# Substitutions in a minibinder directed at a dehydratase

The site on this dehydratase poses two chemical problems at once. Its helices present a broad nonpolar surface, rich in aromatic rings, which a partner must cover without crowding, while an adjacent strand edge offers backbone hydrogen bonds among charged side chains. All structures and binding outcomes described here were computed, and none was measured.

Target sequence: MMWYEDIEPGRVSELGSYTFTADDIVGFASQFDPQPFHLSDEAARNSLFGRLAASGWQTASVFMKLNVERIERNKAAYIARGETPPALGPSPGFDNMRWPRPVLAGDTVTYRSTTLSKRLSATRAGWGLFQELNEGFNQNGDKVFEFTANVFAPVRLAGAA

Starting binder sequence: MIEELKKALELFLKMYMGMDVKELKFLSEPEELSVSDDEIEVSFSSRYDEETNIATLTVKIRNKKTGEEETLAFPKKLPS

A model of the two together, with the target as the first chain:
Amino acid sequence: MMWYEDIEPGRVSELGSYTFTADDIVGFASQFDPQPFHLSDEAARNSLFGRLAASGWQTASVFMKLNVERIERNKAAYIARGETPPALGPSPGFDNMRWPRPVLAGDTVTYRSTTLSKRLSATRAGWGLFQELNEGFNQNGDKVFEFTANVFAPVRLAGAA
Amino acid sequence: MIEELKKALELFLKMYMGMDVKELKFLSEPEELSVSDDEIEVSFSSRYDEETNIATLTVKIRNKKTGEEETLAFPKKLPS
């Protein structure tokens, strides 16, 4: 969450990392995506993955956890400066969510967000819209997750400091 | 950890996919959503129309060998 005026196209934000242990992979998949190749190495050996692989939804969920932590850090930073943090805007959508390579047991994924653009909303007065490329990379630098989010950000009102 | 990821998954699905977590099983059958095979790549997009308050989830299925694409669209009016 940021005021529209504080959003900087071209900024890269490092969100953090997460190691996908075999136990975490099986635990998540057992509840949310119980495909055989997410549940055992034996089943995965006969799959396209060749090894125990994480659900793509686990990869997305880790991004969301780290993104919520970023939202909280941004809020805390505004408060620490004696400023009012902005309201969280709705997401009007996203583009090109995909998983280019699997995440295998033992992989560490590092996530980052890149601000691509911003513009004032043509239909929602007092709001801007920005695009943010969200990416996850494994320890070898391979991209394992991406999507481009569209996010509303409120325009700072005069005296809103 | 797993409880934190459950909440994150629920928020991700609601915010970006317009879904409850219960609906995820429906999307993961018969195909793994997070997996592409040698022939098929699956990707997702969502568009929100501010004027109608409708979010449309689009699933693109691409044949990697031929480049042919199929697109499925799932419109949903969001709560006010």
């Amino acid at each position: 969450m940021m005021w529209y005026e504080d959003i900087e196209p071209g900024r890269v934000s490092e969100l953090g990392s997460y190691t996908f242990t075999a136990d975490d992979i099986v635990g998540f998949a057992s509840q949310f995506d119980p495909q055989p190749f997410h549940l055992s190495d034996e089943a995965a050996r006969n799959s396209l993955f060749g090894r125990l692989a994480a659900s793509g939804w686990q990869t997305a969920s880790v991004f969301m956890k780290l993104n919520v932590e970023r939202i909280e850090r941004n809020k805390a930073a505004y408060i620490a400066r004696g400023e009012t943090p902005p309201a969280l805007g709705p997401s009007p959508g996203f583009d090109n969510m995909r998983w280019p390579r699997p995440v295998l047991a033992g992989d560490t994924v590092t996530y980052r967000s890149t601000t691509l653009s911003k513009r004032l909303s043509a239909t929602r007065a007092g709001w801007g819209l920005f695009q943010e490329l969200n990416e996850g990379f494994n320890q070898n630098g391979d991209k394992v997750f991406e999507f481009t989010a569209n996010v509303f950000a409120p325009v700072r009102l005069a005296g809103a400091a | 950890m797993i409880e934190e990821l459950k909440k994150a998954l629920e928020l991700f699905l609601k915010m970006y996919m317009g879904m409850d977590v219960k609906e995820l099983k429906f999307l993961s059958e018969p195909e793994e959503l997070s997996v592409s095979d040698d022939e098929i790549e699956v990707s997702f997009s969502s568009r929100y129309d501010e004027e109608t308050n409708i979010a449309t989830l689009t699933v693109k299925i691409r044949n990697k060998k031929t480049g042919e694409e199929e697109t499925l669209a799932f419109p949903k009016k969001l709560p006010s």

The 80-residue binder met the site with two helices and its first strand. Each variant was made from the best design up to that point, termed the template, and compared with it.

## 1. Leu11Val

Leu11, in the binder's first helix, rested against target Met64. Leu11Val yielded a binder predicted to grip about as firmly as the template, which was retained. Valine still reached Met64, suggesting that a shorter nonpolar side chain sufficed.

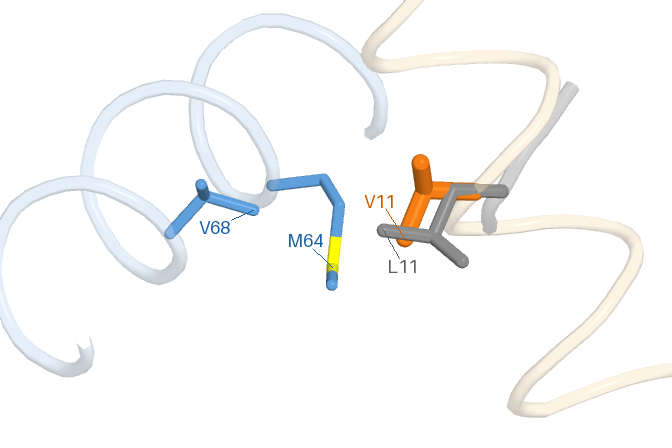
Leu11Val near target Met64 and Val68, with the old side chain gray, the new one orange and target residues blue. Each close-up shows one of several predicted models, with close polar atoms joined by dashes; some don't hold up in repeat predictions, and the text doesn't count them.

## 2. Tyr16Arg

Tyr16, also in the first helix, lay against target Ser91, Phe94 and Phe147. The computed verdict on Tyr16Arg was weaker binding, and it was discarded. The variant could not be placed reliably on the target. Arginine probably suited this aromatic recess poorly, bringing a charge where a flat ring had fitted.

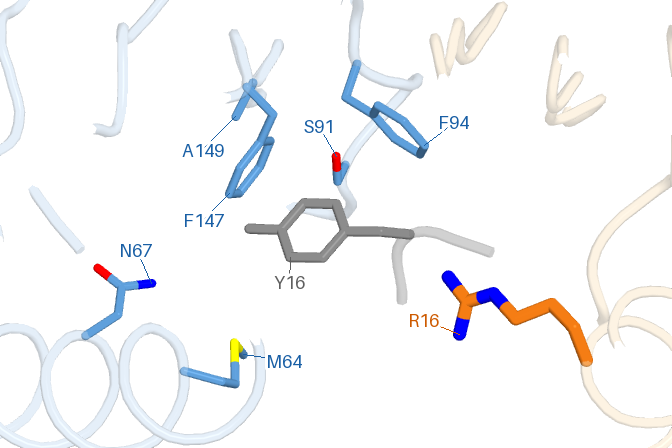
Tyr16Arg, with the variant overlaid on the template's pose, near target Ser91, Phe94 and Phe147.

## 3. Glu31Tyr/Ser36Leu

In the second helix, Glu31 had no persistent target contact and Ser36 only grazed target Leu48. Glu31Tyr/Ser36Leu was predicted to benefit binding and became the template. Tyr31 lay against target Gly56 and Trp99 and hydrogen-bonded to the Gly56 backbone, while Leu36 met target Leu48 and Phe49. Both plausibly covered nonpolar surface better than their polar predecessors, though their contributions could not be separated.

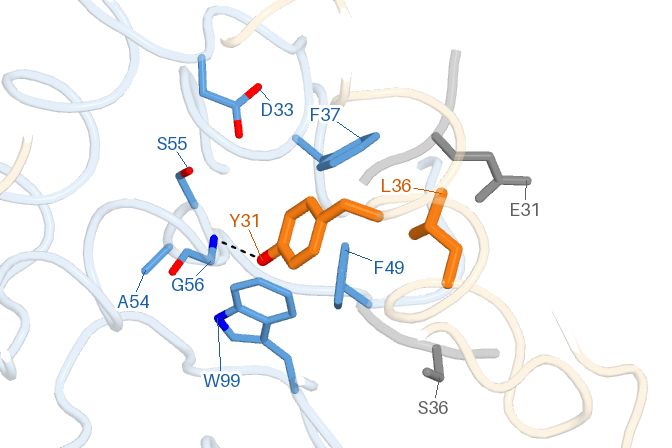
Glu31Tyr/Ser36Leu near target Phe49, Gly56 and Trp99, with the old binder overlaid on the new pose.

## 4. Tyr31Ala

This substitution removed the ring that had just reached target Gly56 and Trp99. Built from the new template, Tyr31Ala was modelled as neither a stronger nor a weaker binder, and tyrosine stayed. Alanine touched Trp99 but lost Gly56, hydrogen bond included. The preceding gain therefore probably owed more to Leu36, or to removal of the glutamate, than to the tyrosine ring.

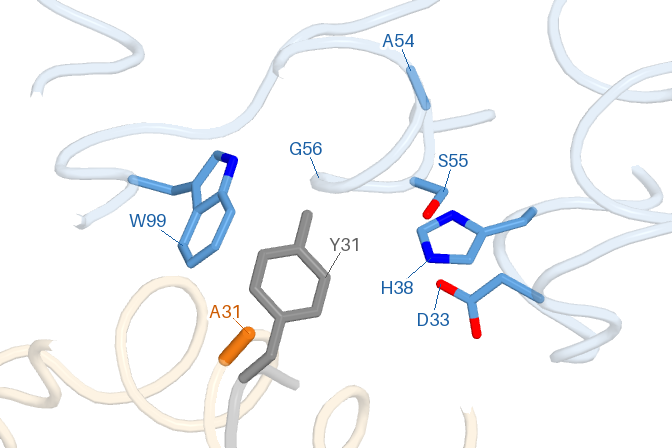
Tyr31Ala near target Gly56 and Trp99.

## 5. Ile2Tyr/Phe44Asn

Ile2, in the first helix, touched target Gly27 and Phe28. Phe44, in the first strand, lay against target Phe94 and Trp99 and formed backbone hydrogen bonds with Asn96 and Met97. With Ile2Tyr/Phe44Asn, predicted affinity was lost, and the pair was rejected. No dependable binding arrangement emerged. A small polar amide between aromatic rings was a likely cause, although the bulkier Tyr2 may have contributed.

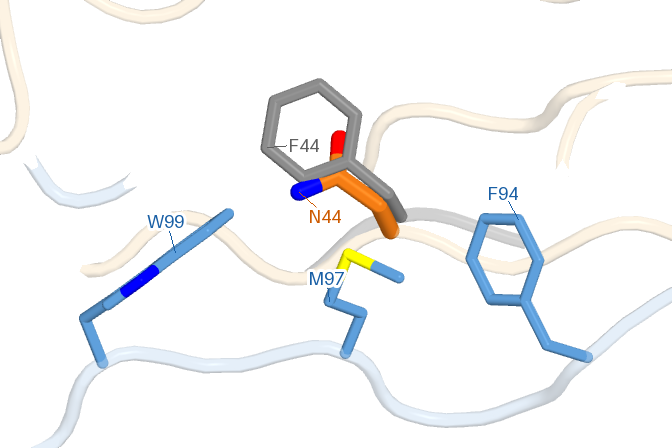
Phe44Asn near target Phe94, Met97 and Trp99.

## 6. Glu41Lys

Glu41, in the first strand, formed a salt bridge with target Arg98. Glu41Lys gave a binder expected to hold the target less firmly, and it was dropped. Lysine found no lasting partner. The charge reversal presumably both removed an attraction and set a positive group near the arginine.

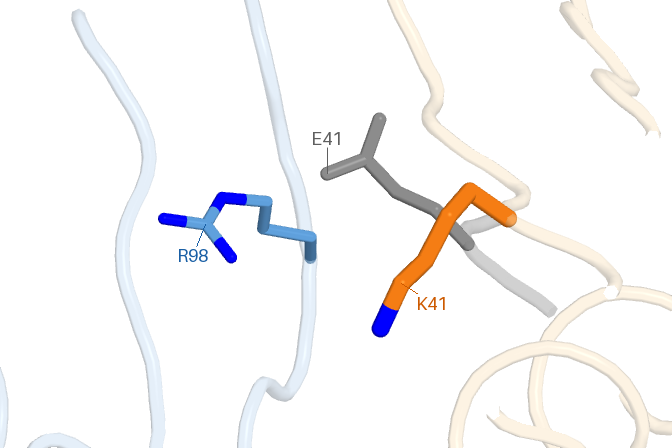
Glu41Lys beside target Arg98.

## 7. Glu32Gln/Leu36Ile

In the second helix, Glu32 touched target Phe37 and sat near the like-charged Asp33, while Leu36 contacted target Leu48 and Phe49. The prediction for Glu32Gln/Leu36Ile was no appreciable difference, so the template stood. Gln32 kept Phe37 without the charge opposition, and Ile36 shifted to Phe37. Either both substitutions mattered little or their effects cancelled.

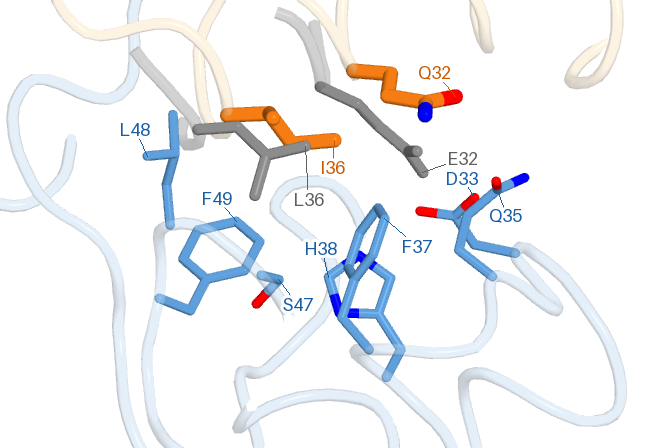
Glu32Gln/Leu36Ile near target Asp33, Phe37, Leu48 and Phe49.

## 8. Ala8Ile/Phe44Val

Ala8, in the first helix, sat against target Ser61, Met64 and Lys65, and Phe44 contacted target Phe94 and Trp99. Ala8Ile/Phe44Val was computed to harm binding and was not kept. Val44 preserved the backbone hydrogen bonds and the Phe94 contact but lost Trp99. Ile8 lost Ser61, and binder residues Ile2, Leu11 and Phe12 each gave up contact with part of the site. Isoleucine may have wedged the helix outward, valine may have underfilled its space, or both.

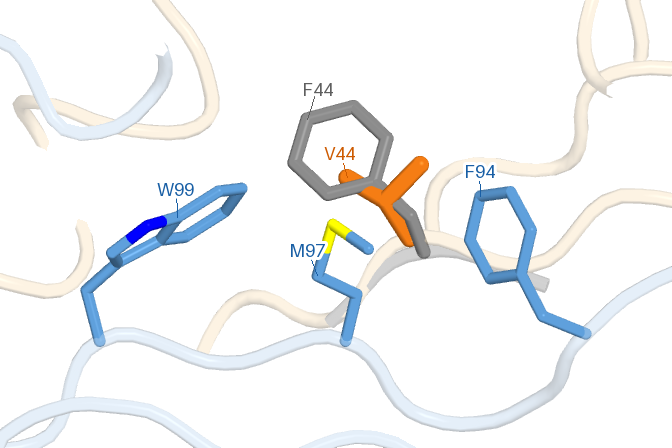
Phe44Val near target Phe94, Met97 and Trp99.

## 9. Pro30Phe/Val35Ile

Within the second helix, Pro30 made no sustained target contact and Val35 touched target Phe49. The Pro30Phe/Val35Ile variant was predicted to be a much stronger binder and replaced the template. Ile35 bridged target Phe37 and Phe49, and binder Phe44 gained contact with target Trp57. Phe30 did not engage the target, but replacing proline, which lacks a backbone NH, may have steadied the helix. Neither substitution was tested alone.

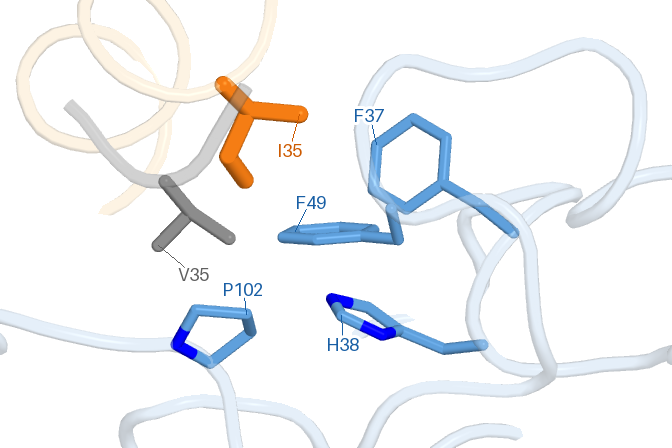
Val35Ile near target Phe37 and Phe49.

## 10. Ile54Thr

Ile54, in the second strand, had no regular contact with the target. As a result of Ile54Thr, predicted affinity was essentially neither gained nor lost, and the template was unchanged. Threonine likewise stayed out of the interface, and its branched shape probably suited the strand.

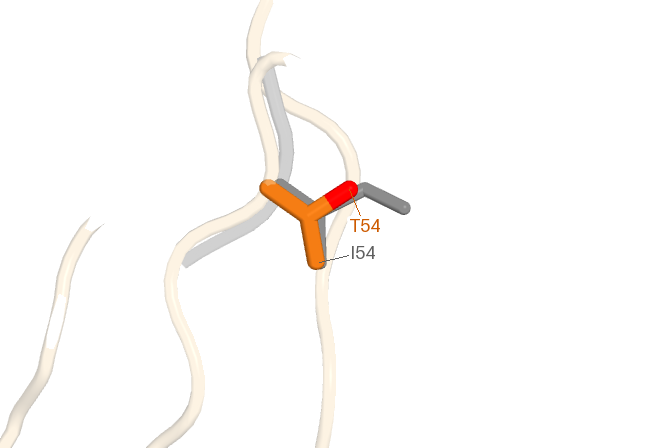
Ile54Thr, with no target residue near enough to be drawn.

## 11. Leu9Tyr/Tyr16Ser

In the first helix, Leu9 contacted target Phe28 and Phe32, and Tyr16 contacted target Phe94 and Phe147. Leu9Tyr/Tyr16Ser produced a binder with a far weaker predicted grip and was abandoned. Tyr9 additionally reached target Trp57 and Ser61, but binder Leu5 and Ala8 lost Ser61, and Leu5 also lost Phe28. Ser16 retained only Phe94. Crowding at position 9 and a void at position 16 were both plausible, and the added contacts did not compensate.

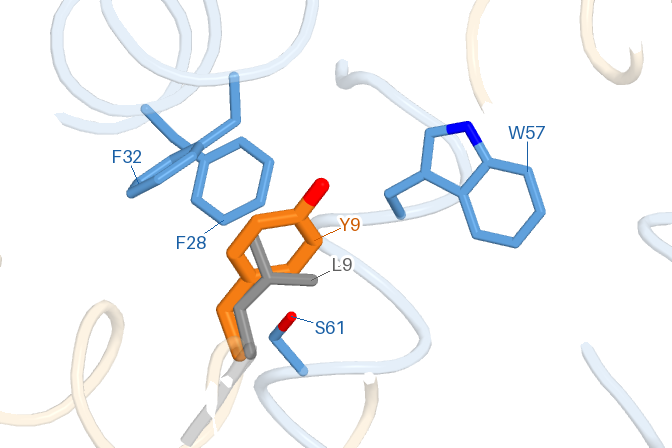
Leu9Tyr near target Phe28, Phe32, Trp57 and Ser61.

## 12. Tyr48His/Glu50Trp

Tyr48, in the first strand, touched target Pro92 and hydrogen-bonded to it backbone to backbone. Glu50, in the following loop, formed a salt bridge with target Arg124. Tyr48His/Glu50Trp was judged about equal in predicted binding and was not adopted. His48 preserved both interactions, while Trp50 exchanged the salt bridge for contact with target Pro90 and Phe152, perhaps an even trade.

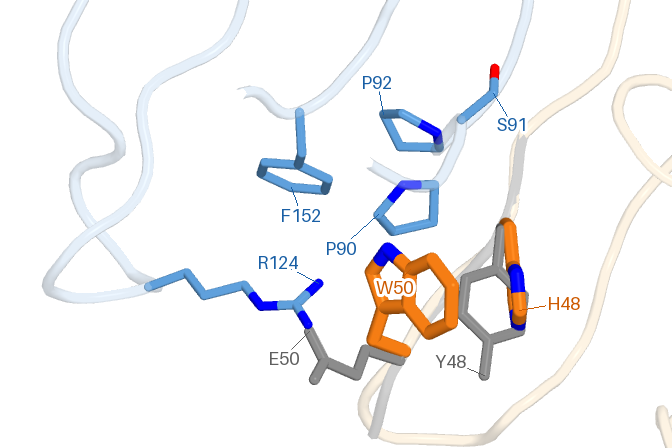
Tyr48His/Glu50Trp near target Pro90, Pro92, Arg124 and Phe152.

## 13. Met17Phe

Met17, in the first helix, touched target Phe94. Met17Phe was beneficial to modelled binding and was carried forward. Phenylalanine contacted both Phe94 and Met97 of the target, and binder Phe12 gained target Trp57. The rigid ring probably filled this nonpolar space better than the flexible methionine.

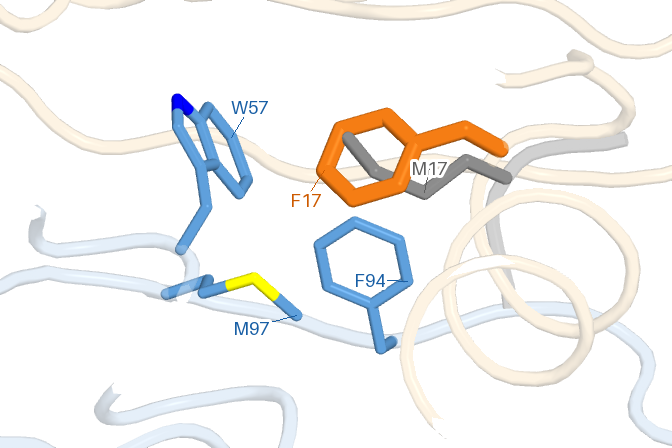
Met17Phe near target Trp57, Phe94 and Met97.

## 14. Ile2Asp/Arg47Lys

Ile2 rested on target Phe28. Arg47, in the first strand, formed a salt bridge with target Asp95 and a hydrogen bond to the Phe94 backbone. The Ile2Asp/Arg47Lys variant was predicted to bind about as well as the template, which remained. Both positions lost those interactions, with Asp2 merely brushing target Lys65 and Lys47 brushing Pro92 and Gly93. The lost contacts may have been peripheral, or offset by a new salt bridge from binder Glu4 to Lys65.

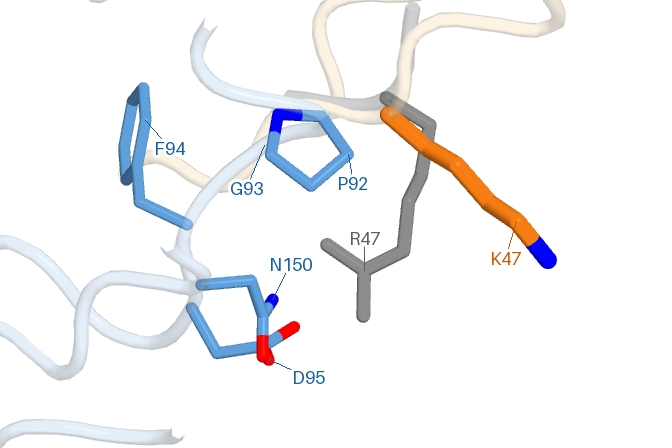
Arg47Lys near target Pro92, Gly93, Phe94 and Asp95.

## 15. Leu24Met/Leu27Asn

Both leucines, in the second helix, lay against target Trp57, and Leu24 also touched target Phe32. Leu24Met/Leu27Asn caused a large loss of predicted affinity and was rejected. The new side chains kept the same partners, although binder Ile35 lost target Phe37, so the contacts explained little. Placing polar asparagine against the tryptophan ring may have been costly, but that substitution was not isolated.

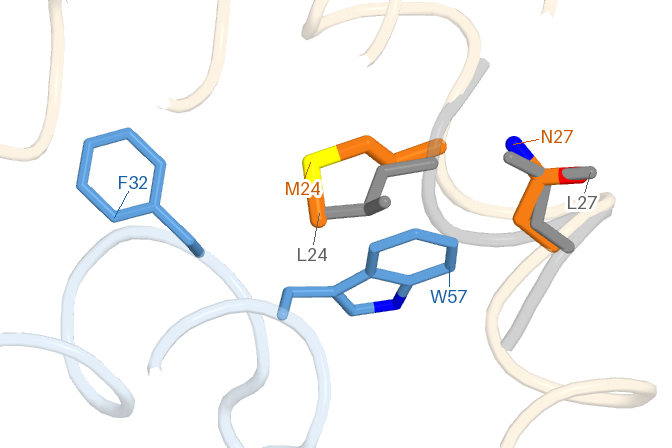
Leu24Met/Leu27Asn near target Phe32 and Trp57.

## 16. Glu4Ser/Ser46Leu

Glu4, in the first helix, lay along target Lys65. Ser46, in the first strand, touched target Phe94 and paired with its backbone. Glu4Ser/Ser46Leu yielded a binder expected to grip about as firmly as the template, and it was set aside. Ser4 only skimmed Lys65, whereas Leu46 kept both interactions with Phe94, consistent with a position that acted mainly through its backbone.

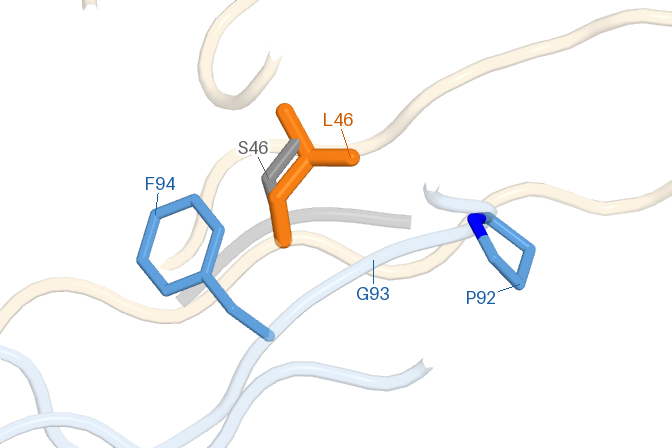
Ser46Leu near target Pro92, Gly93 and Phe94.

## 17. Leu9Asp/Glu32Gln

Leu9 contacted target Phe28 and Phe32. Binder Glu32, still near target Asp33, now touched and hydrogen-bonded to target Gln35. The computed verdict on Leu9Asp/Glu32Gln was far weaker binding, and it was discarded. Asp9 kept Phe28 and hydrogen-bonded to target Ser61 but lost Phe32, while Gln32 touched Gln35 without the hydrogen bond. Because Glu32Gln had been tolerated in variant 7, albeit in another context, burial of the aspartate charge among aromatic rings was the likelier cause.

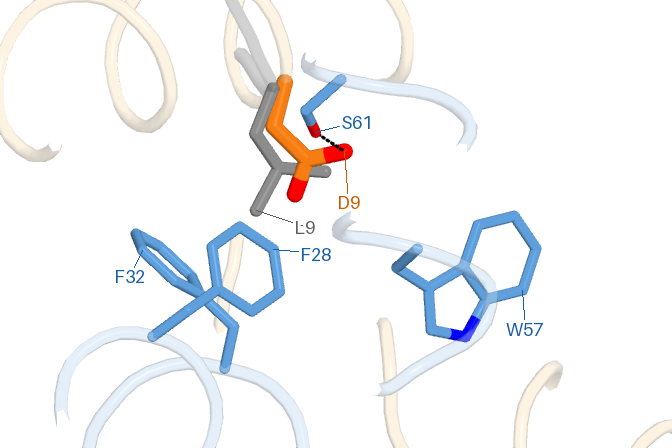
Leu9Asp near target Phe28, Phe32, Trp57 and Ser61.

## 18. Glu29Leu/Ser46Ala

Glu29, in the second helix, had no stable target contact, and Ser46 touched and paired with target Phe94. Glu29Leu/Ser46Ala was inconsequential for predicted binding and was not retained. Leu29 stayed clear of the target and Ala46 kept both interactions, again suggesting that side-chain identity mattered little at position 46.

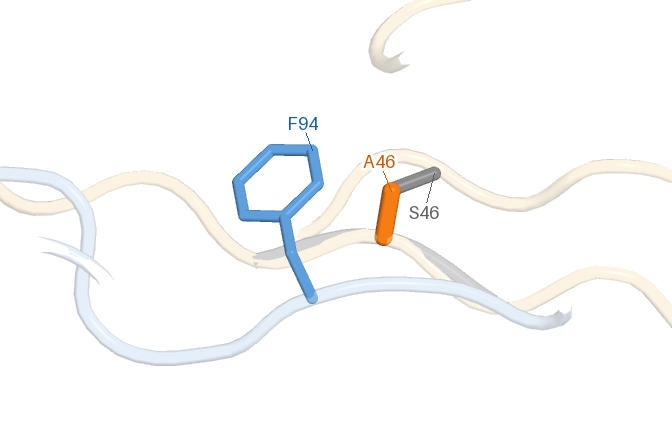
Ser46Ala beside target Phe94.

## Final design and preferences of the site

The best design was variant 13, which carried Met17Phe/Pro30Phe/Glu31Tyr/Val35Ile/Ser36Leu. It was predicted to bind far better than the starting binder, with a confidently modelled interface.

Final binder sequence: MIEELKKALELFLKMYFGMDVKELKFLSEFYELSILDDEIEVSFSSRYDEETNIATLTVKIRNKKTGEEETLAFPKKLPS

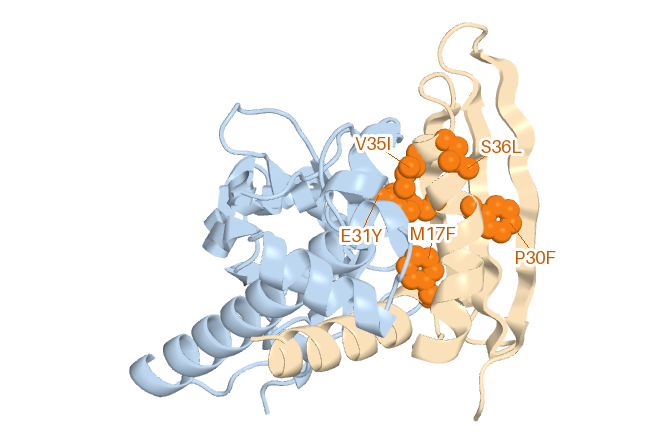
The final complex, with the target pale blue, the binder pale orange and side chains differing from the start as orange spheres.

The predictions favored a closely fitted nonpolar face. In the binder's first helix, this meant rings at positions 16 and 17 beside target Phe94, leucine at 9 against target Phe28 and Phe32, and probably a small residue at 8. Binder Phe12 lay at the center of this face but was never varied. In the second helix, the favored design had leucines at 24 and 27 over target Trp57, isoleucine at 35 by target Phe37 and Phe49, leucine at 36, and no proline at 30. Along the strand, it kept backbone pairing through binder positions 44, 46 and 48, phenylalanine at 44, and an acidic residue at 41 facing target Arg98. Many of these preferences were inferred from paired substitutions.

The predictions disfavored charge at binder positions 9 and 16, a positive charge at 41, and variants that added bulk at 8 or 9 or placed small or polar residues at 16, 27 or 44. Binder positions 4, 11, 29, 31, 46, 47, 48, 50 and 54 tolerated the replacements tried on their respective templates.